# Antibody Fv variants against a bacterial Pleckstrin homology domain-containing protein

The target is a bacterial Pleckstrin homology domain-containing protein from Actinomycetota.

Target sequence: MGDLYRDAWITCTDDGIVIRWYYPWGSRKIPYAAIRSARRVRLTPLHGRGRVWGTANPRYWASLDPGRPGKDAALILDVGKPVHPFLTPQDVSAVERIIRERAGLPEVSGAEPEVGPII

Starting Fv, numbered sequentially along each chain: VH: EVQLVESGGGLVQPGRSLRLSCTASGFTSSIGQDSWVRQAPGKGLEWVAEIFRLLNDEHTEYAESVKGRFTISRDDSKSIVYLQMNSLRTEDTALYYCTRYEALGGDYSSYTFYFKNVWGKGTTVTVSS VL: DIQMTQSPSSVSASVGDRVTITCRASQSIDDELNWYQQKPGKAPKLLIYAASNLQSGVPSRFSGSGSGTDFTLTISSLQPEDFASYFCQQQFISPRTFGGGTKVEME

All structures, and the effect of every replacement, are predicted by a model rather than measured.

## Trial 1: heavy-chain G32N and light-chain F92Y

The predicted affinity conferred by heavy-chain G32N with light-chain F92Y exceeds that of the starting design. In CDR-H1, asparagine only grazes target W25, as glycine does. In CDR-L3, tyrosine adds a hydroxyl and keeps the ring against target V18. Elsewhere, heavy-chain L54 gains contact with target V83, and heavy-chain F115 with target P24 and W25. The benefit may therefore be indirect, and neither replacement can be credited alone. Both enter the parent, the best design so far.

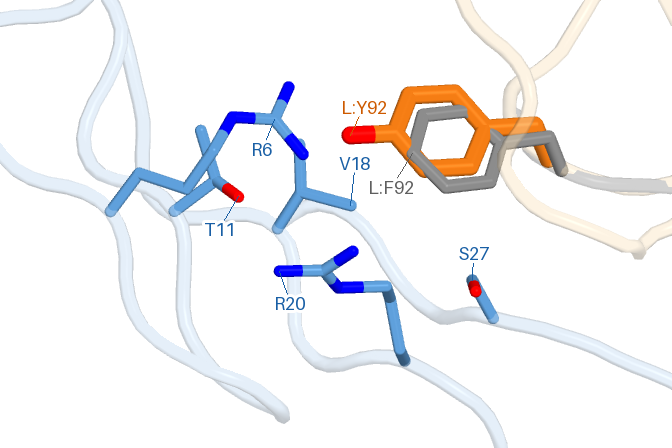
Light-chain F92Y near target V18, R20 and S27, with the old side chain gray, the new one orange and target residues blue. Here and below, any dashes link polar atoms that lie close in one sampled model; some don't hold up in repeat predictions, and the text doesn't count them.

## Trial 2: heavy-chain F52I

According to the structural model, heavy-chain F52I increases binding to the target. Both side chains rest against target Y23 from CDR-H2, and heavy-chain L54 loses its contact with target V83. A smaller hydrophobic residue may fit more easily beside the tyrosine ring, although the contacts do not explain the gain. F52I is carried forward.

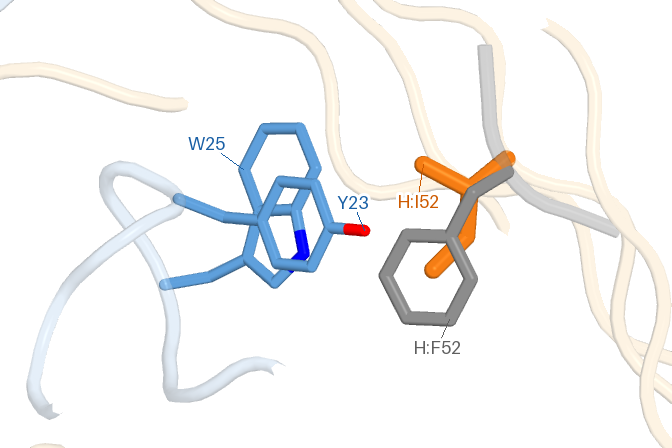
Heavy-chain F52I with target Y23 and W25.

## Trial 3: heavy-chain D57V

Checked in silico, heavy-chain D57V looks like a large downgrade from the parent. The CDR-H2 aspartate lies against target K81 and V83 and hydrogen-bonds to the V83 backbone. Valine touches both residues and target P82 but cannot form that bond, and heavy-chain L54 loses contact with target Y23. Added nonpolar contact apparently cannot replace a carboxylate that pairs with the backbone near a lysine. D57 stays.

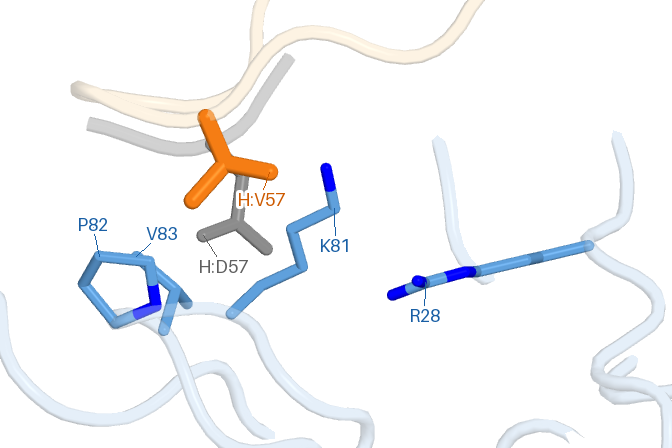
Heavy-chain D57V with target R28, K81, P82 and V83.

## Trial 4: heavy-chain Y111L and light-chain Q91R

With heavy-chain Y111L and light-chain Q91R, the Fv is predicted to bind much like the parent. In CDR-H3, leucine keeps the tyrosine's contacts with target V52 and P66, suggesting that hydrophobic bulk suffices there. In CDR-L3, Q91 shares a main-chain hydrogen bond with target S27, whereas arginine only brushes target W25 and S27. Neither replacement is kept.

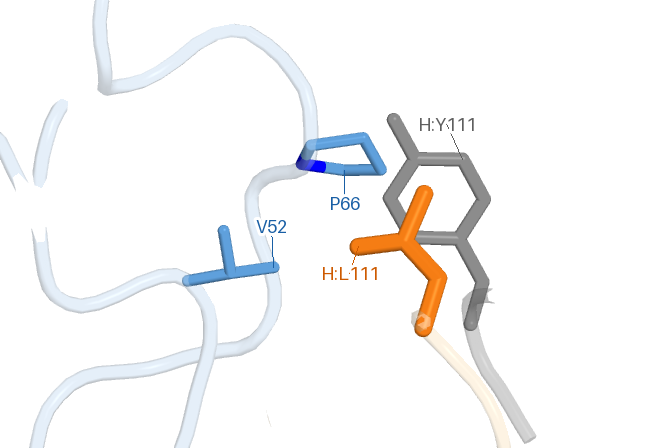
Heavy-chain Y111L with target V52 and P66.

## Trial 5: heavy-chain N32Q

Against the target, the heavy-chain N32Q form is expected to perform on a par with the parent. The longer side chain still only skims target W25, so the extra reach appears to give the amide no new partner. The parent is unchanged.

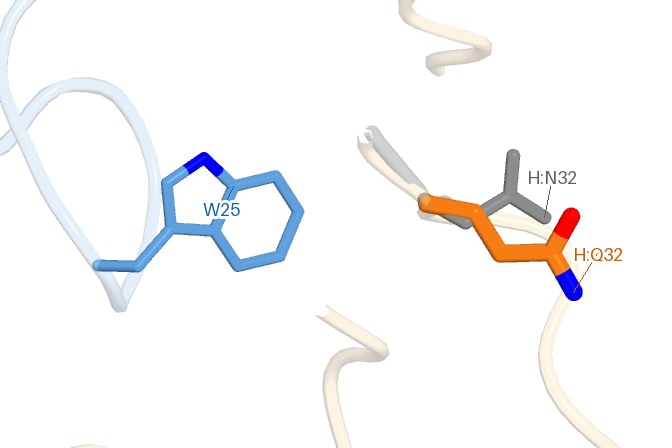
Heavy-chain N32Q with target W25.

## Trial 6: heavy-chain Q33F and light-chain R96S

The combination of heavy-chain Q33F and light-chain R96S is predicted to be strongly affinity-reducing. In CDR-H1, glutamine both touches target W25 and hydrogen-bonds to it, while phenylalanine retains only the packing. In CDR-L3, arginine bonds to the backbone of target S27, while serine makes no lasting contact. Heavy-chain F115 also leaves target P24 and W25, and light-chain Q91 loses its bond to target S27. The pair seems to disturb how both chains meet this target loop, but the trial cannot separate the two effects. Both replacements are dropped.

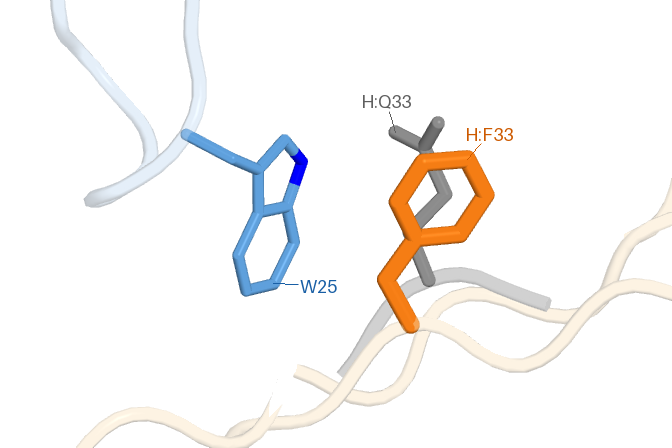
Heavy-chain Q33F with target W25.

## Trial 7: heavy-chain L54G

The computed affinity conferred by heavy-chain L54G falls far below that of the parent. Leucine extends from CDR-H2 into an aromatic cluster of target Y22, Y23 and W61. The glycine variant cannot be placed reliably on the target, so its contacts are unknown. Removing the side chain plausibly uncovers that hydrophobic patch and makes CDR-H2 more flexible. L54 is retained.

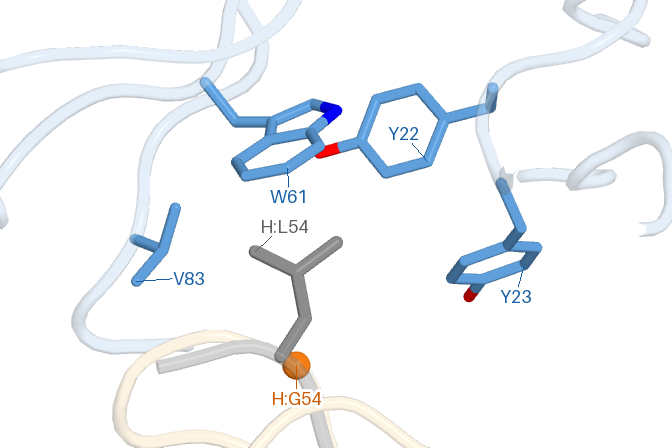
Heavy-chain L54G with target Y22, Y23, W61 and V83.

## Trial 8: heavy-chain L55F and Y101Q

According to the model, heavy-chain L55F with Y101Q leaves binding essentially unaffected. In CDR-H2, leucine meets target P58 and V83, whereas phenylalanine meets target T55, P58 and W61. In CDR-H3, glutamine lies against target W25 as tyrosine does. Heavy-chain I52 gains contact with that tryptophan, heavy-chain Q33 loses its hydrogen bond to it, and heavy-chain L54 leaves target Y23. These shifts may offset one another, and the parent stands.

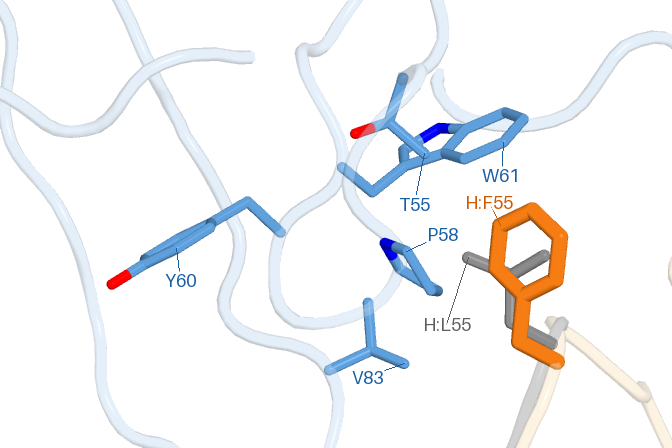
Heavy-chain L55F with target T55, P58, W61 and V83.

## Trial 9: light-chain R96G

Assessed in silico, light-chain R96G appears to make little difference. Glycine gives up the arginine's hydrogen bond to the target S27 backbone and makes no persistent contact, while heavy-chain L54 regains target V83. The arginine thus seems dispensable. This points toward heavy-chain Q33F as the cause of the loss in trial 6, although Q33F is not tested alone and glycine may behave differently from serine. R96G is not adopted.

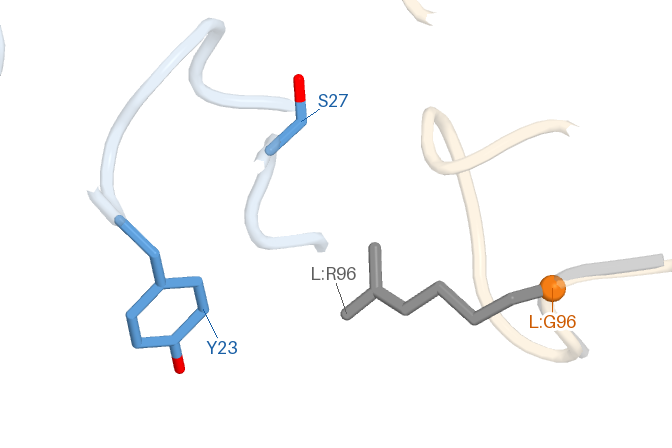
Light-chain R96G with target Y23 and S27.

## Trial 10: heavy-chain N32T

With heavy-chain N32T, the Fv is modelled as binding about as tightly as the parent. Threonine, like asparagine, has only marginal contact with target W25, and new packing between heavy-chain Y108 and target W53 brings no evident benefit. The similar results for three polar side chains suggest a permissive position at the rim of the interface. N32 remains.

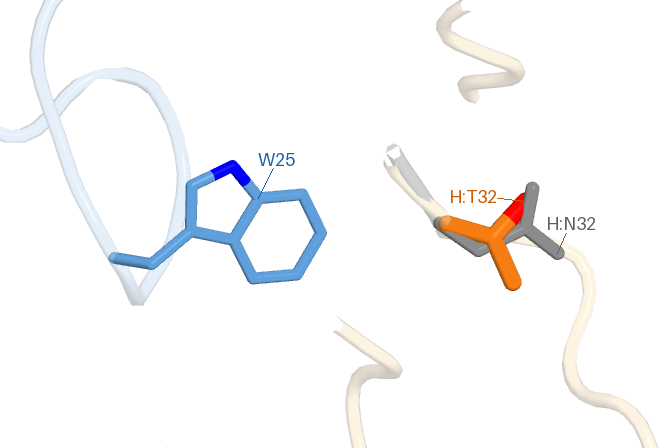
Heavy-chain N32T with target W25.

## Trial 11: light-chain Q91K

Against the target, the light-chain Q91K form performs comparably to the parent in the prediction. The main-chain bond to target S27 gives way to glancing contact with target W25, G26 and S27. Heavy-chain L54 picks up target V83, and heavy-chain F115 loses target P24. As with arginine in trial 4, the bond disappears at no clear cost, which suggests that it contributes little. The replacement is set aside.

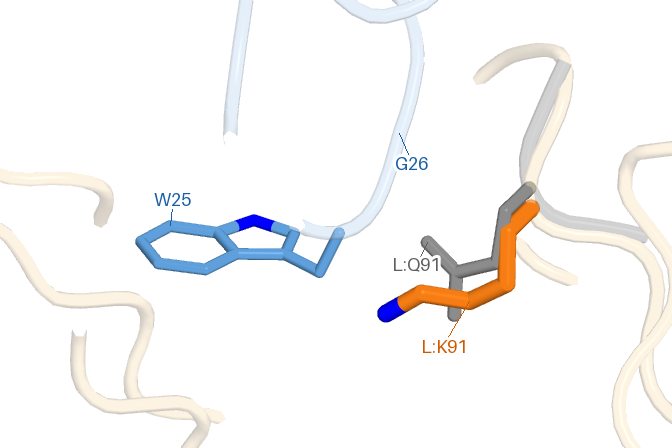
Light-chain Q91K with target W25 and G26.

## Trial 12: light-chain D31V and Q91S

Light-chain D31V and Q91S together are predicted to be affinity-neutral. In CDR-L1, aspartate forms a salt bridge with target R20 and a hydrogen bond to target W21, whereas valine scarcely reaches W21. Serine keeps the glutamine's main-chain bond to target S27 and adds a bond to the target W25 backbone. Light-chain Y92 gains contact with target R20, and light-chain D30 loses its salt bridge to target R6. The new contacts may compensate, or the lost charge pairs may be worth little. Neither replacement is carried forward.

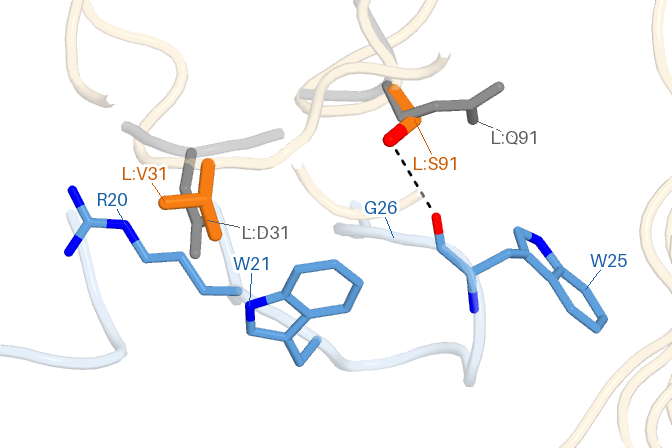
Light-chain D31V and Q91S with target R20, W21, W25 and G26.

## Trial 13: heavy-chain G106Y

The predicted affinity conferred by heavy-chain G106Y exceeds that of the parent. Glycine at this CDR-H3 position has no consistent contact with the target, whereas tyrosine settles against target W53. The gain probably comes from an aromatic ring covering more of the tryptophan's broad, largely nonpolar surface. G106Y joins the parent.

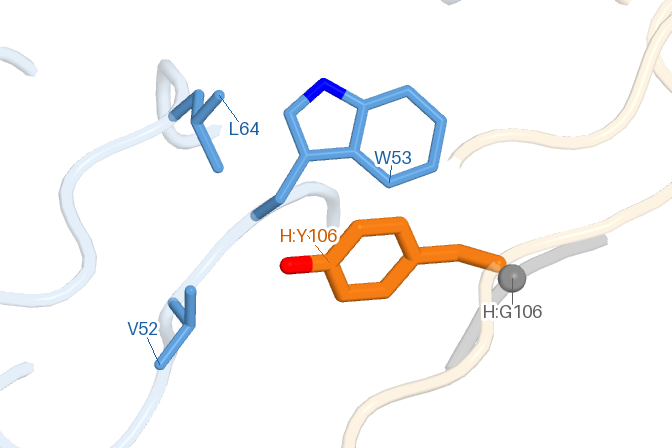
Heavy-chain G106Y with target V52, W53 and L64.

## Trial 14: heavy-chain Y101A

According to the structural model, heavy-chain Y101A leaves binding about the same. Alanine still touches target W25, so the tyrosine ring seems unnecessary, in line with trial 8. Heavy-chain I52, Y106 and F113 gain contacts with target W25, L64 and W21, respectively. Target W25 loses its contact with heavy-chain F115 and its hydrogen bond with heavy-chain Q33, and light-chain D30 no longer packs against target R20. The Q33 bond is again lost without a net penalty, so phenylalanine's bulk may explain trial 6 better than the missing bond does. Y101A is not kept.

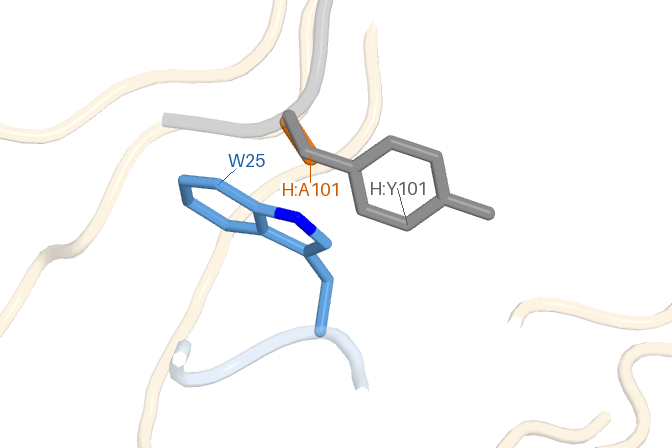
Heavy-chain Y101A with target W25.

## Final design: heavy-chain G32N, F52I and G106Y with light-chain F92Y

The trial 13 variant is the best of the series. It ranks far above the starting design, and its interface is predicted with confidence.

Final sequence: VH: EVQLVESGGGLVQPGRSLRLSCTASGFTSSINQDSWVRQAPGKGLEWVAEIIRLLNDEHTEYAESVKGRFTISRDDSKSIVYLQMNSLRTEDTALYYCTRYEALGYDYSSYTFYFKNVWGKGTTVTVSS VL: DIQMTQSPSSVSASVGDRVTITCRASQSIDDELNWYQQKPGKAPKLLIYAASNLQSGVPSRFSGSGSGTDFTLTISSLQPEDFASYFCQQQYISPRTFGGGTKVEME

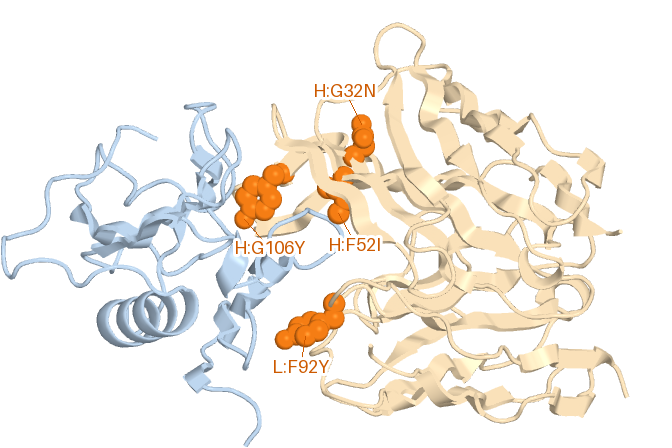
The final complex, with the target pale blue, the Fv pale orange and side chains that differ from the start as orange spheres.

The predictions favor hydrophobic side chains against the target's aromatic residues, supported by selected polar contacts. The clearest requirements lie in CDR-H2: a nonpolar side chain such as heavy-chain L54 against target Y22, Y23 and W61, and a hydrogen-bond acceptor such as heavy-chain D57 at the target V83 backbone. Isoleucine is preferred to phenylalanine at heavy-chain 52, beside target Y23, and tyrosine to glycine at heavy-chain 106, beside target W53. Heavy-chain N32 and light-chain Y92 are supported only as a pair.

Heavy-chain positions 32, 55, 101 and 111 and light-chain positions 31, 91 and 96 each tolerate some change, in several cases tested only alongside another replacement. The predictions argue against glycine at heavy-chain 54, valine at heavy-chain 57 and, less certainly, a bulky aromatic in place of heavy-chain Q33 beside target W25.